Engineering a minibinder against protein-glutamate methylesterase

The target is a protein-glutamate methylesterase from Pseudomonadota, or possibly one domain of it. Its binding site consists of a beta strand, the helices beside it and nearby loops.

Target sequence: MKDRIFVIGASLSGIDALCDLVSKLPAGFPAPIFVAQHVAPHSPGMLPYLLSNAGPLPAIHPKTAELFEPGAIYVAPPDRHMLLERGYIRLSHGPRENLARPAIDPLFRSAAIAYGSAAGWFSLDN

Starting minibinder, 66 residues: MIKIVILRSSGGGNPYIFRYKLEGIEVAFILETDDLEEVKKYQKMIDKIIESTNLKPEAEVYIEKQ

This is the structural model for those sequences.
């Protein structure tokens, strides 16, 4: 695993913004990309299809314990939190946060812990 | 409006986080490196990608190097 990751959180209304951003990512982007979007727990999970069609990078729902690679988009599956560990992905049925699962905060928090950002779990409201 | 304090690790490079809050999404690029030229390179790359979108920033987060 390289020492670079790109993490994206999207609100329920953020699909268009997410597609716009993904369409601007270059082929061969030099980091793995992790996406959590607020979706209904029983959503059919169409986001990887949309993102794969919006830009040059492949997008998938990862399996638990999946090793990740640069230039691929890993989308949190419905009704799971996606948590990052150094070099692999862990999926969890942990409690909903802000009435959501997947939620943005568990992804960002786990990324900060795994990649050594001890002071780095900040919010814009600080 | 968020500042990230760099934690020095005895075993690795310094983490750098380029964080943006845009309309409908929040993004962070996290980079661990000892090479400041690498930091500048990836910062420019991410800024350029964000500028090429139609998204308006709600706030920007900058990483302050210690």

The binder's third strand and the residue before it, G24 to E32, form backbone hydrogen bonds along target residues D3 to S11. The binder's helix and the following loop cover target residues including L21, K24, F29 and P30. All structures and binding changes described here are computational predictions rather than observations.

Each mutant is built on the current lead, the best design so far, which at first is the starting design. Mutations always refer to the binder.

1. The first mutant combines E23W, I25F, F29Y and S52Y. Loop residue E23 grazes target A17, and helix residue S52 rests on target K24. On the third strand, I25 packs against target A10, A17, L18 and L21, and F29 against target R4, F6, F29 and A31. When these mutations are introduced, the predicted complex is far weaker. No reliable pose emerges. Larger side chains may crowd positions 25 and 29, but no single mutation can be blamed.

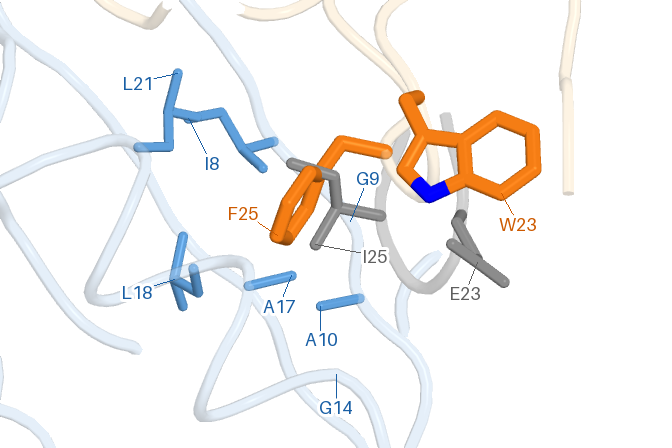
I25F and E23W near target A10, A17, L18 and L21, with old side chains gray, new ones orange and target residues blue. Dashes in these pictures mark polar contacts in a single prediction; a bond that most other predictions lack is treated as absent in the text.

2. P15I replaces a second-strand proline that only brushes target Y115. Note that it improves predicted affinity, making this mutant the current lead. I15 packs against target Y115, probably because isoleucine offers the ring more hydrophobic surface; it also generally suits a strand better than proline does.

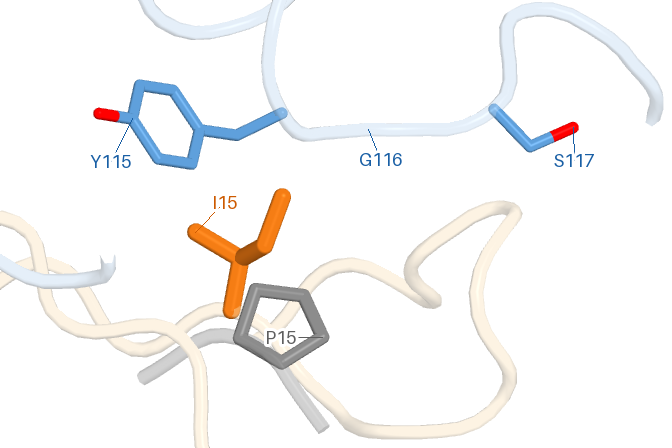
P15I beside target Y115, G116 and S117.

3. E26P, I46P, S52V and T53N come together. The backbone of E26 pairs with target G9, helix residues I46 and S52 touch target F29 and K24 respectively, and loop residue T53 meets target D20, L21 and K24. According to the structural model, the set greatly decreases binding. The binder cannot be placed with confidence. Proline lacks an amide hydrogen, so it plausibly disrupts both strand pairing and the helix.

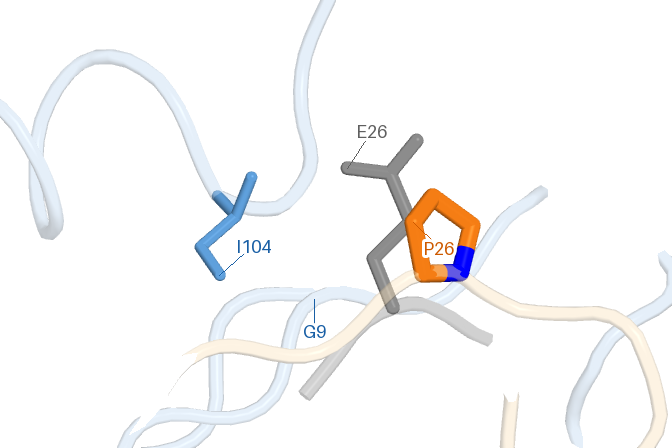
E26P laid onto the earlier design's pose, with target G9 and I104.

4. V5I alters a first-strand residue with no stable target contact, and E26I alters the backbone partner of target G9. This variant is predicted to engage the target about as strongly as the current lead, and is not kept. I5 reaches target W121, while I26 retains the backbone bond and touches target F108. Added hydrophobic contact evidently need not bring a gain.

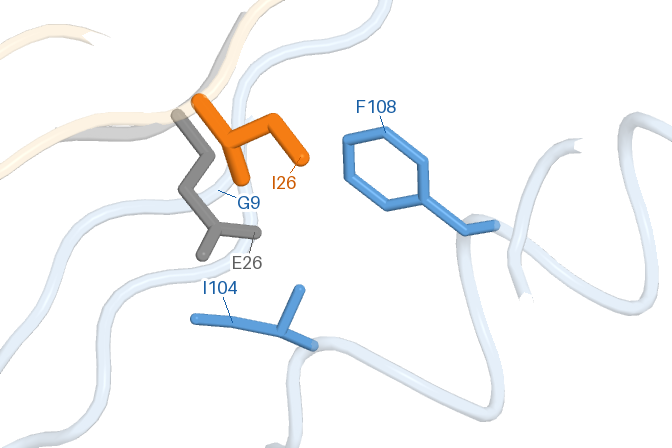
E26I with target G9, I104 and F108.

5. L7K and R8W in the first strand accompany I49G and I50T in the helix. L7 lies against target W121, and I49 against target K24, L25 and F29; R8 skims target G116 and S117, and I50 skims target L21. When all four are introduced, the modelled complex is much weaker, with no dependable pose. Glycine at 49 may both remove packing and destabilize the helix, although its effect is not isolated.

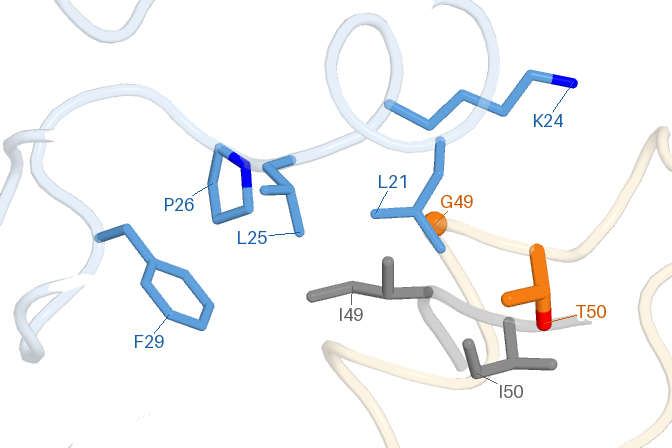
I49G and I50T near target L21, K24, L25, P26 and F29.

6. E26I now appears alone, at the residue whose backbone bonds to target G9. Note that it leaves predicted affinity essentially as it is, so the current lead stands. I26 again keeps that bond and meets target F108, suggesting that this contact is worth little in the present background.

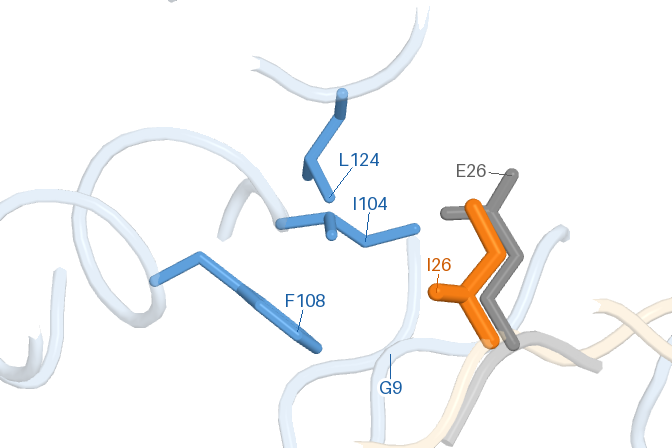
E26I with target G9, I104, F108 and L124.

7. This mutant carries I25W, I30L, E32L and T53M. I25 sits among target A10, A17, L18 and L21, the backbones of I30 and E32 pair with target I5 and D3, and T53 contacts target D20, L21 and K24. According to the model, binding decreases sharply. No trustworthy pose remains. Tryptophan may be too large for the space around position 25, though the other mutations could contribute.

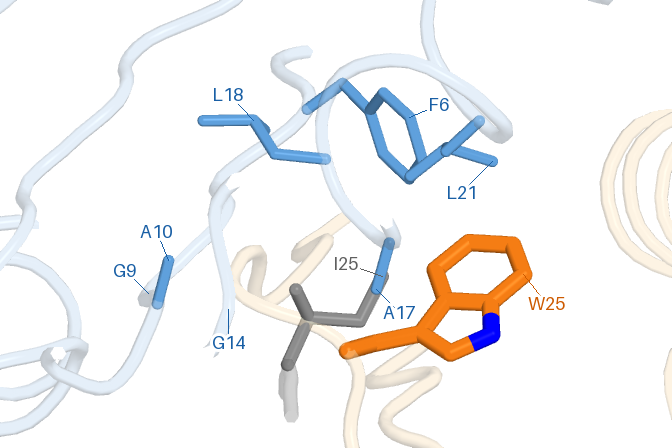
I25W laid onto the earlier design's pose, among target A10, A17, L18 and L21.

8. R19M changes a second-strand residue without a steady target partner, and S52E changes one resting on target K24. The variant engages the target about as strongly as the current lead in the prediction, and is set aside. M19 packs against target W121 and F122, and E52 still meets target K24. Binder L7 shifts from target W121 to A118, so gains and losses may cancel.

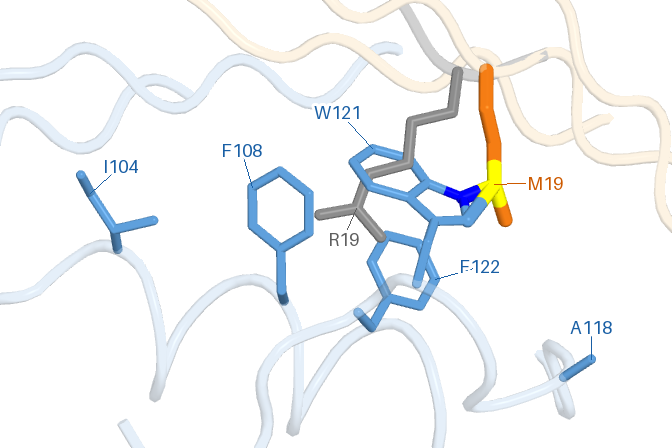
R19M near target A118, W121 and F122.

9. L7K alone replaces the leucine lying against target W121. When it is introduced, the computed complex is about as tight as before, and the current lead is unchanged. K7 has no lasting contact, while binder I4 picks up target S123. The leucine seems dispensable, and L7K by itself is unlikely to explain mutant 5.

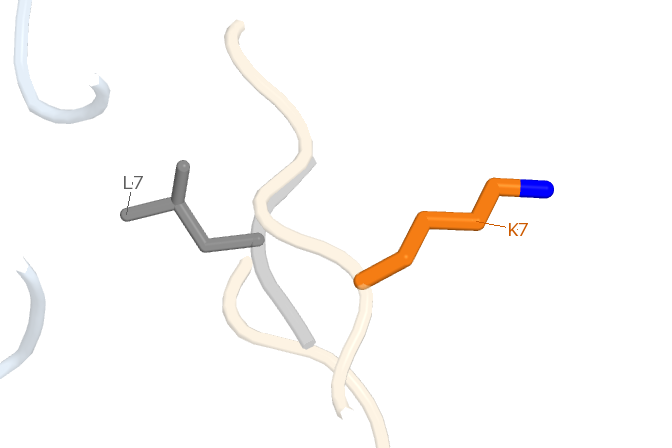
L7K with the old binder laid onto the new pose and no target residue close enough to draw.

10. L7K and E26I are joined by I17D and V27A. L7 touches target W121, E26 pairs with target G9, V27 packs against target F6 and I8, and second-strand I17 has no steady partner. Note that the combination improves predicted affinity, and all four mutations are carried forward. K7 makes no stable contact and A27 keeps only target F6, but I26 packs against target G9, F108, F122 and L124. D17 hydrogen-bonds to target S117, which binder I15 now touches too, and binder R19 bonds to the backbone of target A118. Since L7K and E26I are each neutral alone, the gain probably involves I17D, V27A or cooperation within the set.

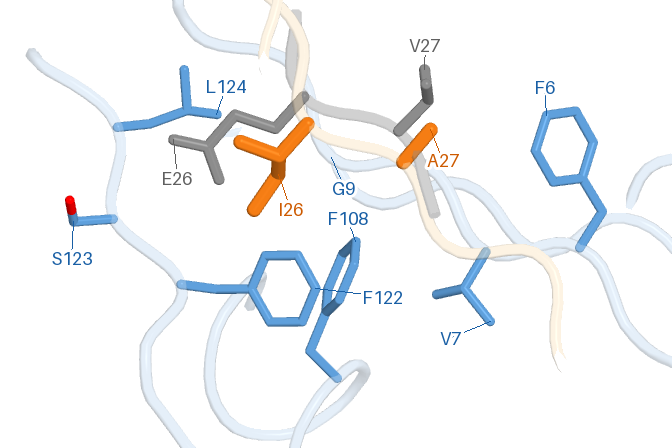
E26I and V27A with target F6, G9, F108, F122 and L124.

11. I2K alters a first-strand residue that grazes target W121, and N14Y a second-strand residue with no persistent contact. According to the structural model, the pair increases binding, giving a new current lead. K2 only brushes target F122, and Y14 finds no steady partner. However, binder M1 and K3 now pack against target F122, and K3 bonds to the backbone of target G120, while binder Y42 loses a hydrogen bond to target R4. The benefit appears indirect and cannot be assigned to either mutation.

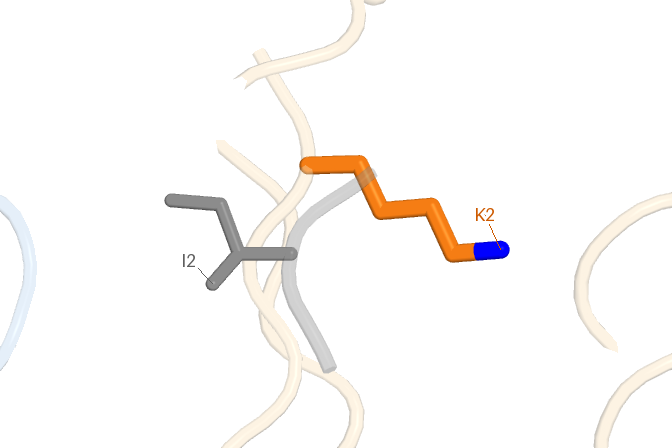
I2K with the old binder laid onto the new pose and no target residue within drawing range.

12. K3V, I15A, L22V and N54G are combined. K3 contacts target G120 and F122, I15 lies on target G116 and S117, and loop residue N54 makes a backbone hydrogen bond to target D20; second-strand L22 has no stable contact. The variant is predicted to engage the target far less strongly than the current lead. V3, V22 and G54 lack steady contacts, and A15 merely skims target Y115. Binder R19 and I49 also lose target A119 and P26 respectively. The drop probably reflects several losses together.

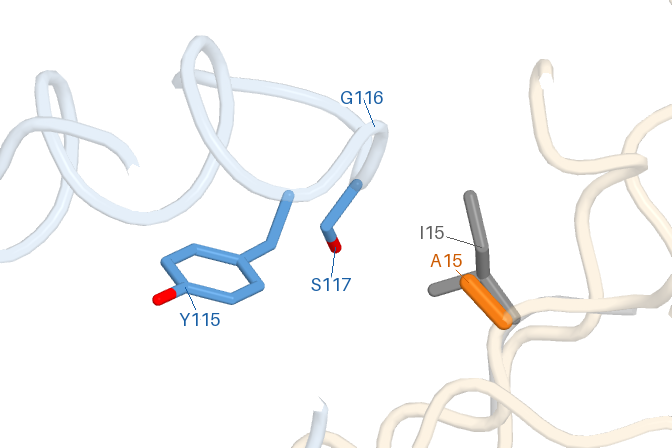
I15A beside target Y115, G116 and S117.

13. I25H and A28W in the third strand accompany Y42E and I49Y in the helix. I25 touches target A17, L18 and L21, and A28 pairs with target V7. Y42 rests on target R4 and P30, and I49 on target K24, L25, P26 and F29. When these mutations are introduced, the predicted complex is far weaker and its pose uncertain. Added bulk and polarity may both fit poorly on these largely hydrophobic surfaces.

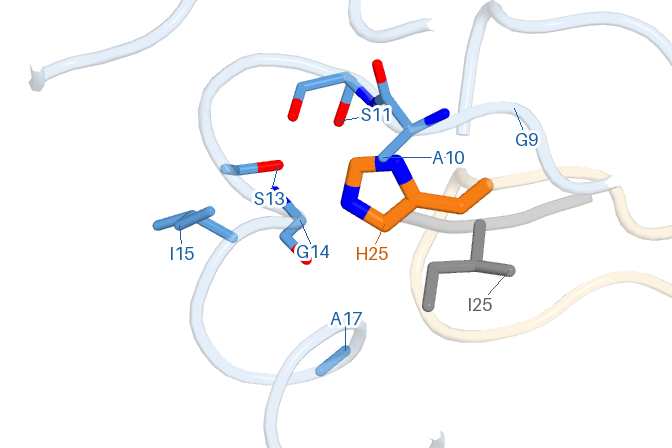
I25H laid onto the earlier design's pose, near target A10, S11, G14 and A17.

14. I26E restores glutamate where isoleucine now packs against target G9, I104, F108 and F122. Note that it weakens predicted affinity. The backbone bond survives, but that packing disappears, as do the contacts of binder M1 and K3 with target F122 and of K3 with target G120. Given neutral mutants 4 and 6, isoleucine seems valuable only once the surrounding interface brings target F122 against it.

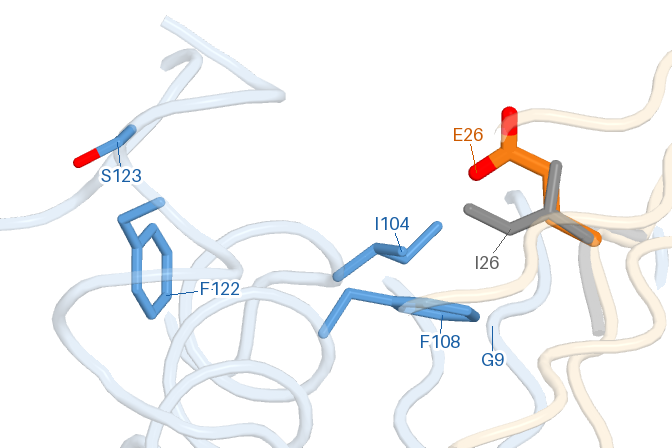
I26E with target G9, I104, F108 and F122.

15. E23L and F29L replace a loop residue grazing target A17 and a strand residue nestled among target R4, F6, F29 and A31. According to the model, they greatly decrease binding, leaving no credible pose. Losing the aromatic ring is the likelier cause, given its close packing, but E23L is not ruled out.

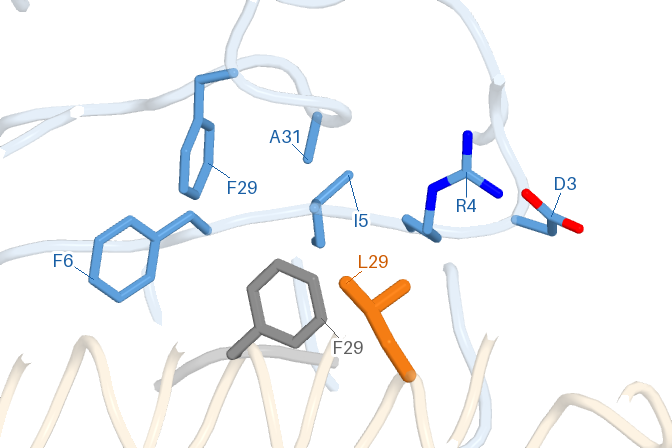
F29L laid onto the earlier design's pose, with target R4, F6, F29 and A31.

16. R19V replaces an arginine that hydrogen-bonds to target S117 and the backbone of A118, A119 and G120, and lies against target W121 and F122. The variant is expected to engage the target less strongly than the current lead. V19 touches only target A119, and binder K3 loses its bond to target G120. Valine presumably lacks the reach and hydrogen-bond donors this loop favors. Methionine may be tolerated in mutant 8 because R19 has no steady contacts to lose there.

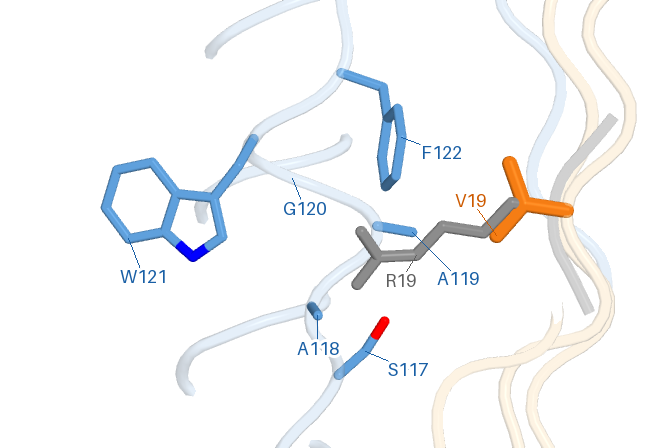
R19V beside target residues S117 to F122.

17. L31V shortens a third-strand residue touching target R4, and V39A a helix residue with no regular target contact. When both are introduced, the modelled complex is about as tight as before, and neither is kept. V31 still meets target R4, so the smaller side chain appears sufficient. New contacts elsewhere, including a hydrogen bond from binder Y42 to target R4, bring no clear benefit.

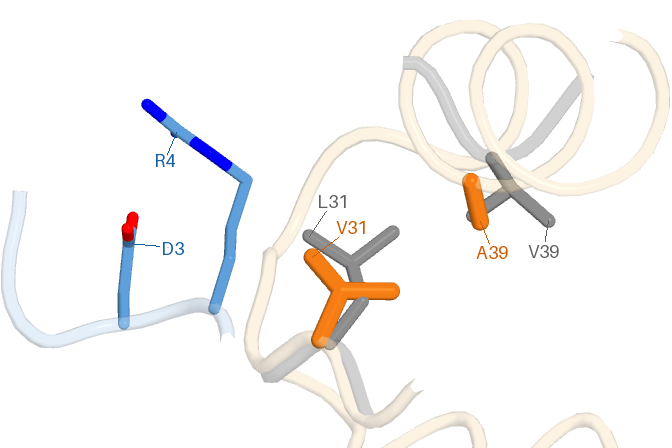
L31V and V39A with target D3 and R4.

18. M1Y replaces the N-terminal methionine, which packs against target F122. Note that it weakens predicted affinity. Y1 scarcely reaches that ring, and hydrogen bonds are lost from binder K3 to target G120 and from binder R19 to target S117 and A119. Flexible methionine may fit where a rigid ring unsettles the neighboring network.

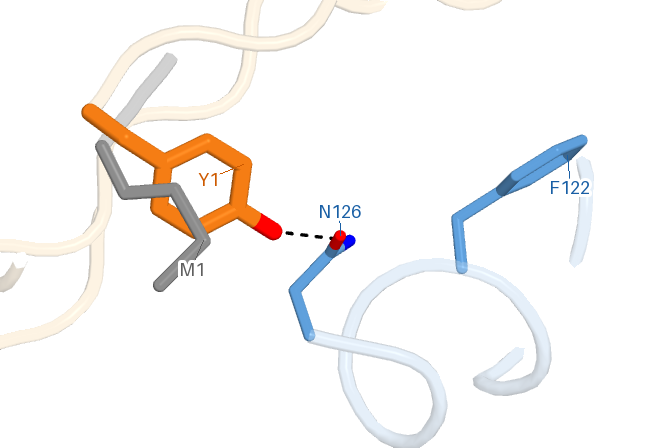
M1Y near target F122 and N126.

The best design overall is mutant 11, which carries I2K, L7K, N14Y, P15I, I17D, E26I and V27A. It is predicted to bind far better than the starting design, and its interface is modelled with confidence.

Final sequence: MKKIVIKRSSGGGYIYDFRYKLEGIIAAFILETDDLEEVKKYQKMIDKIIESTNLKPEAEVYIEKQ

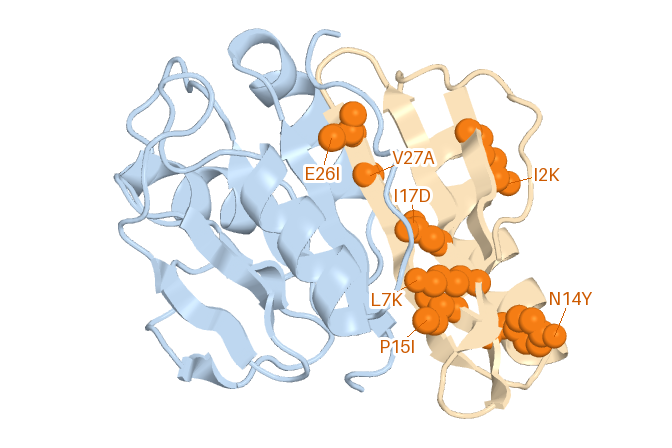
The final complex, with the target pale blue, the binder pale orange and side chains that differ from the start as orange spheres.

The predictions favor a binder that pairs its backbone at positions 24, 26, 28, 30 and 32 with target S11, G9, V7, I5 and D3. Hydrophobic side chains surround this pairing: isoleucine at 25 against target A17, L18 and L21, phenylalanine at 29 against target F6 and F29, and binder Y42, M45, I46 and I49 over the patch around target F29 and P30. Glutamates at 32 and 38 form salt bridges with target R86 and R4. Support for these side chains comes from modelled contacts and, for some, combined mutations, so their individual worth is uncertain.

The predictions also favor engaging the target segment from G116 to F122. Single mutations support isoleucine at 15 and, once that segment is engaged, methionine at 1, arginine at 19 and isoleucine at 26. Binder K3, K7 and D17 add hydrogen bonds to target G120, G116 and S117 respectively. Positions 7, 31, 39 and 52 tolerate at least some change.

Within this interface, the predictions argue against tyrosine at 1, valine at 19 and glutamate at 26. Less directly, they disfavor proline in the pairing strand or helix, rings at 25, glycine or tyrosine at 49, and replacing the phenylalanine at 29.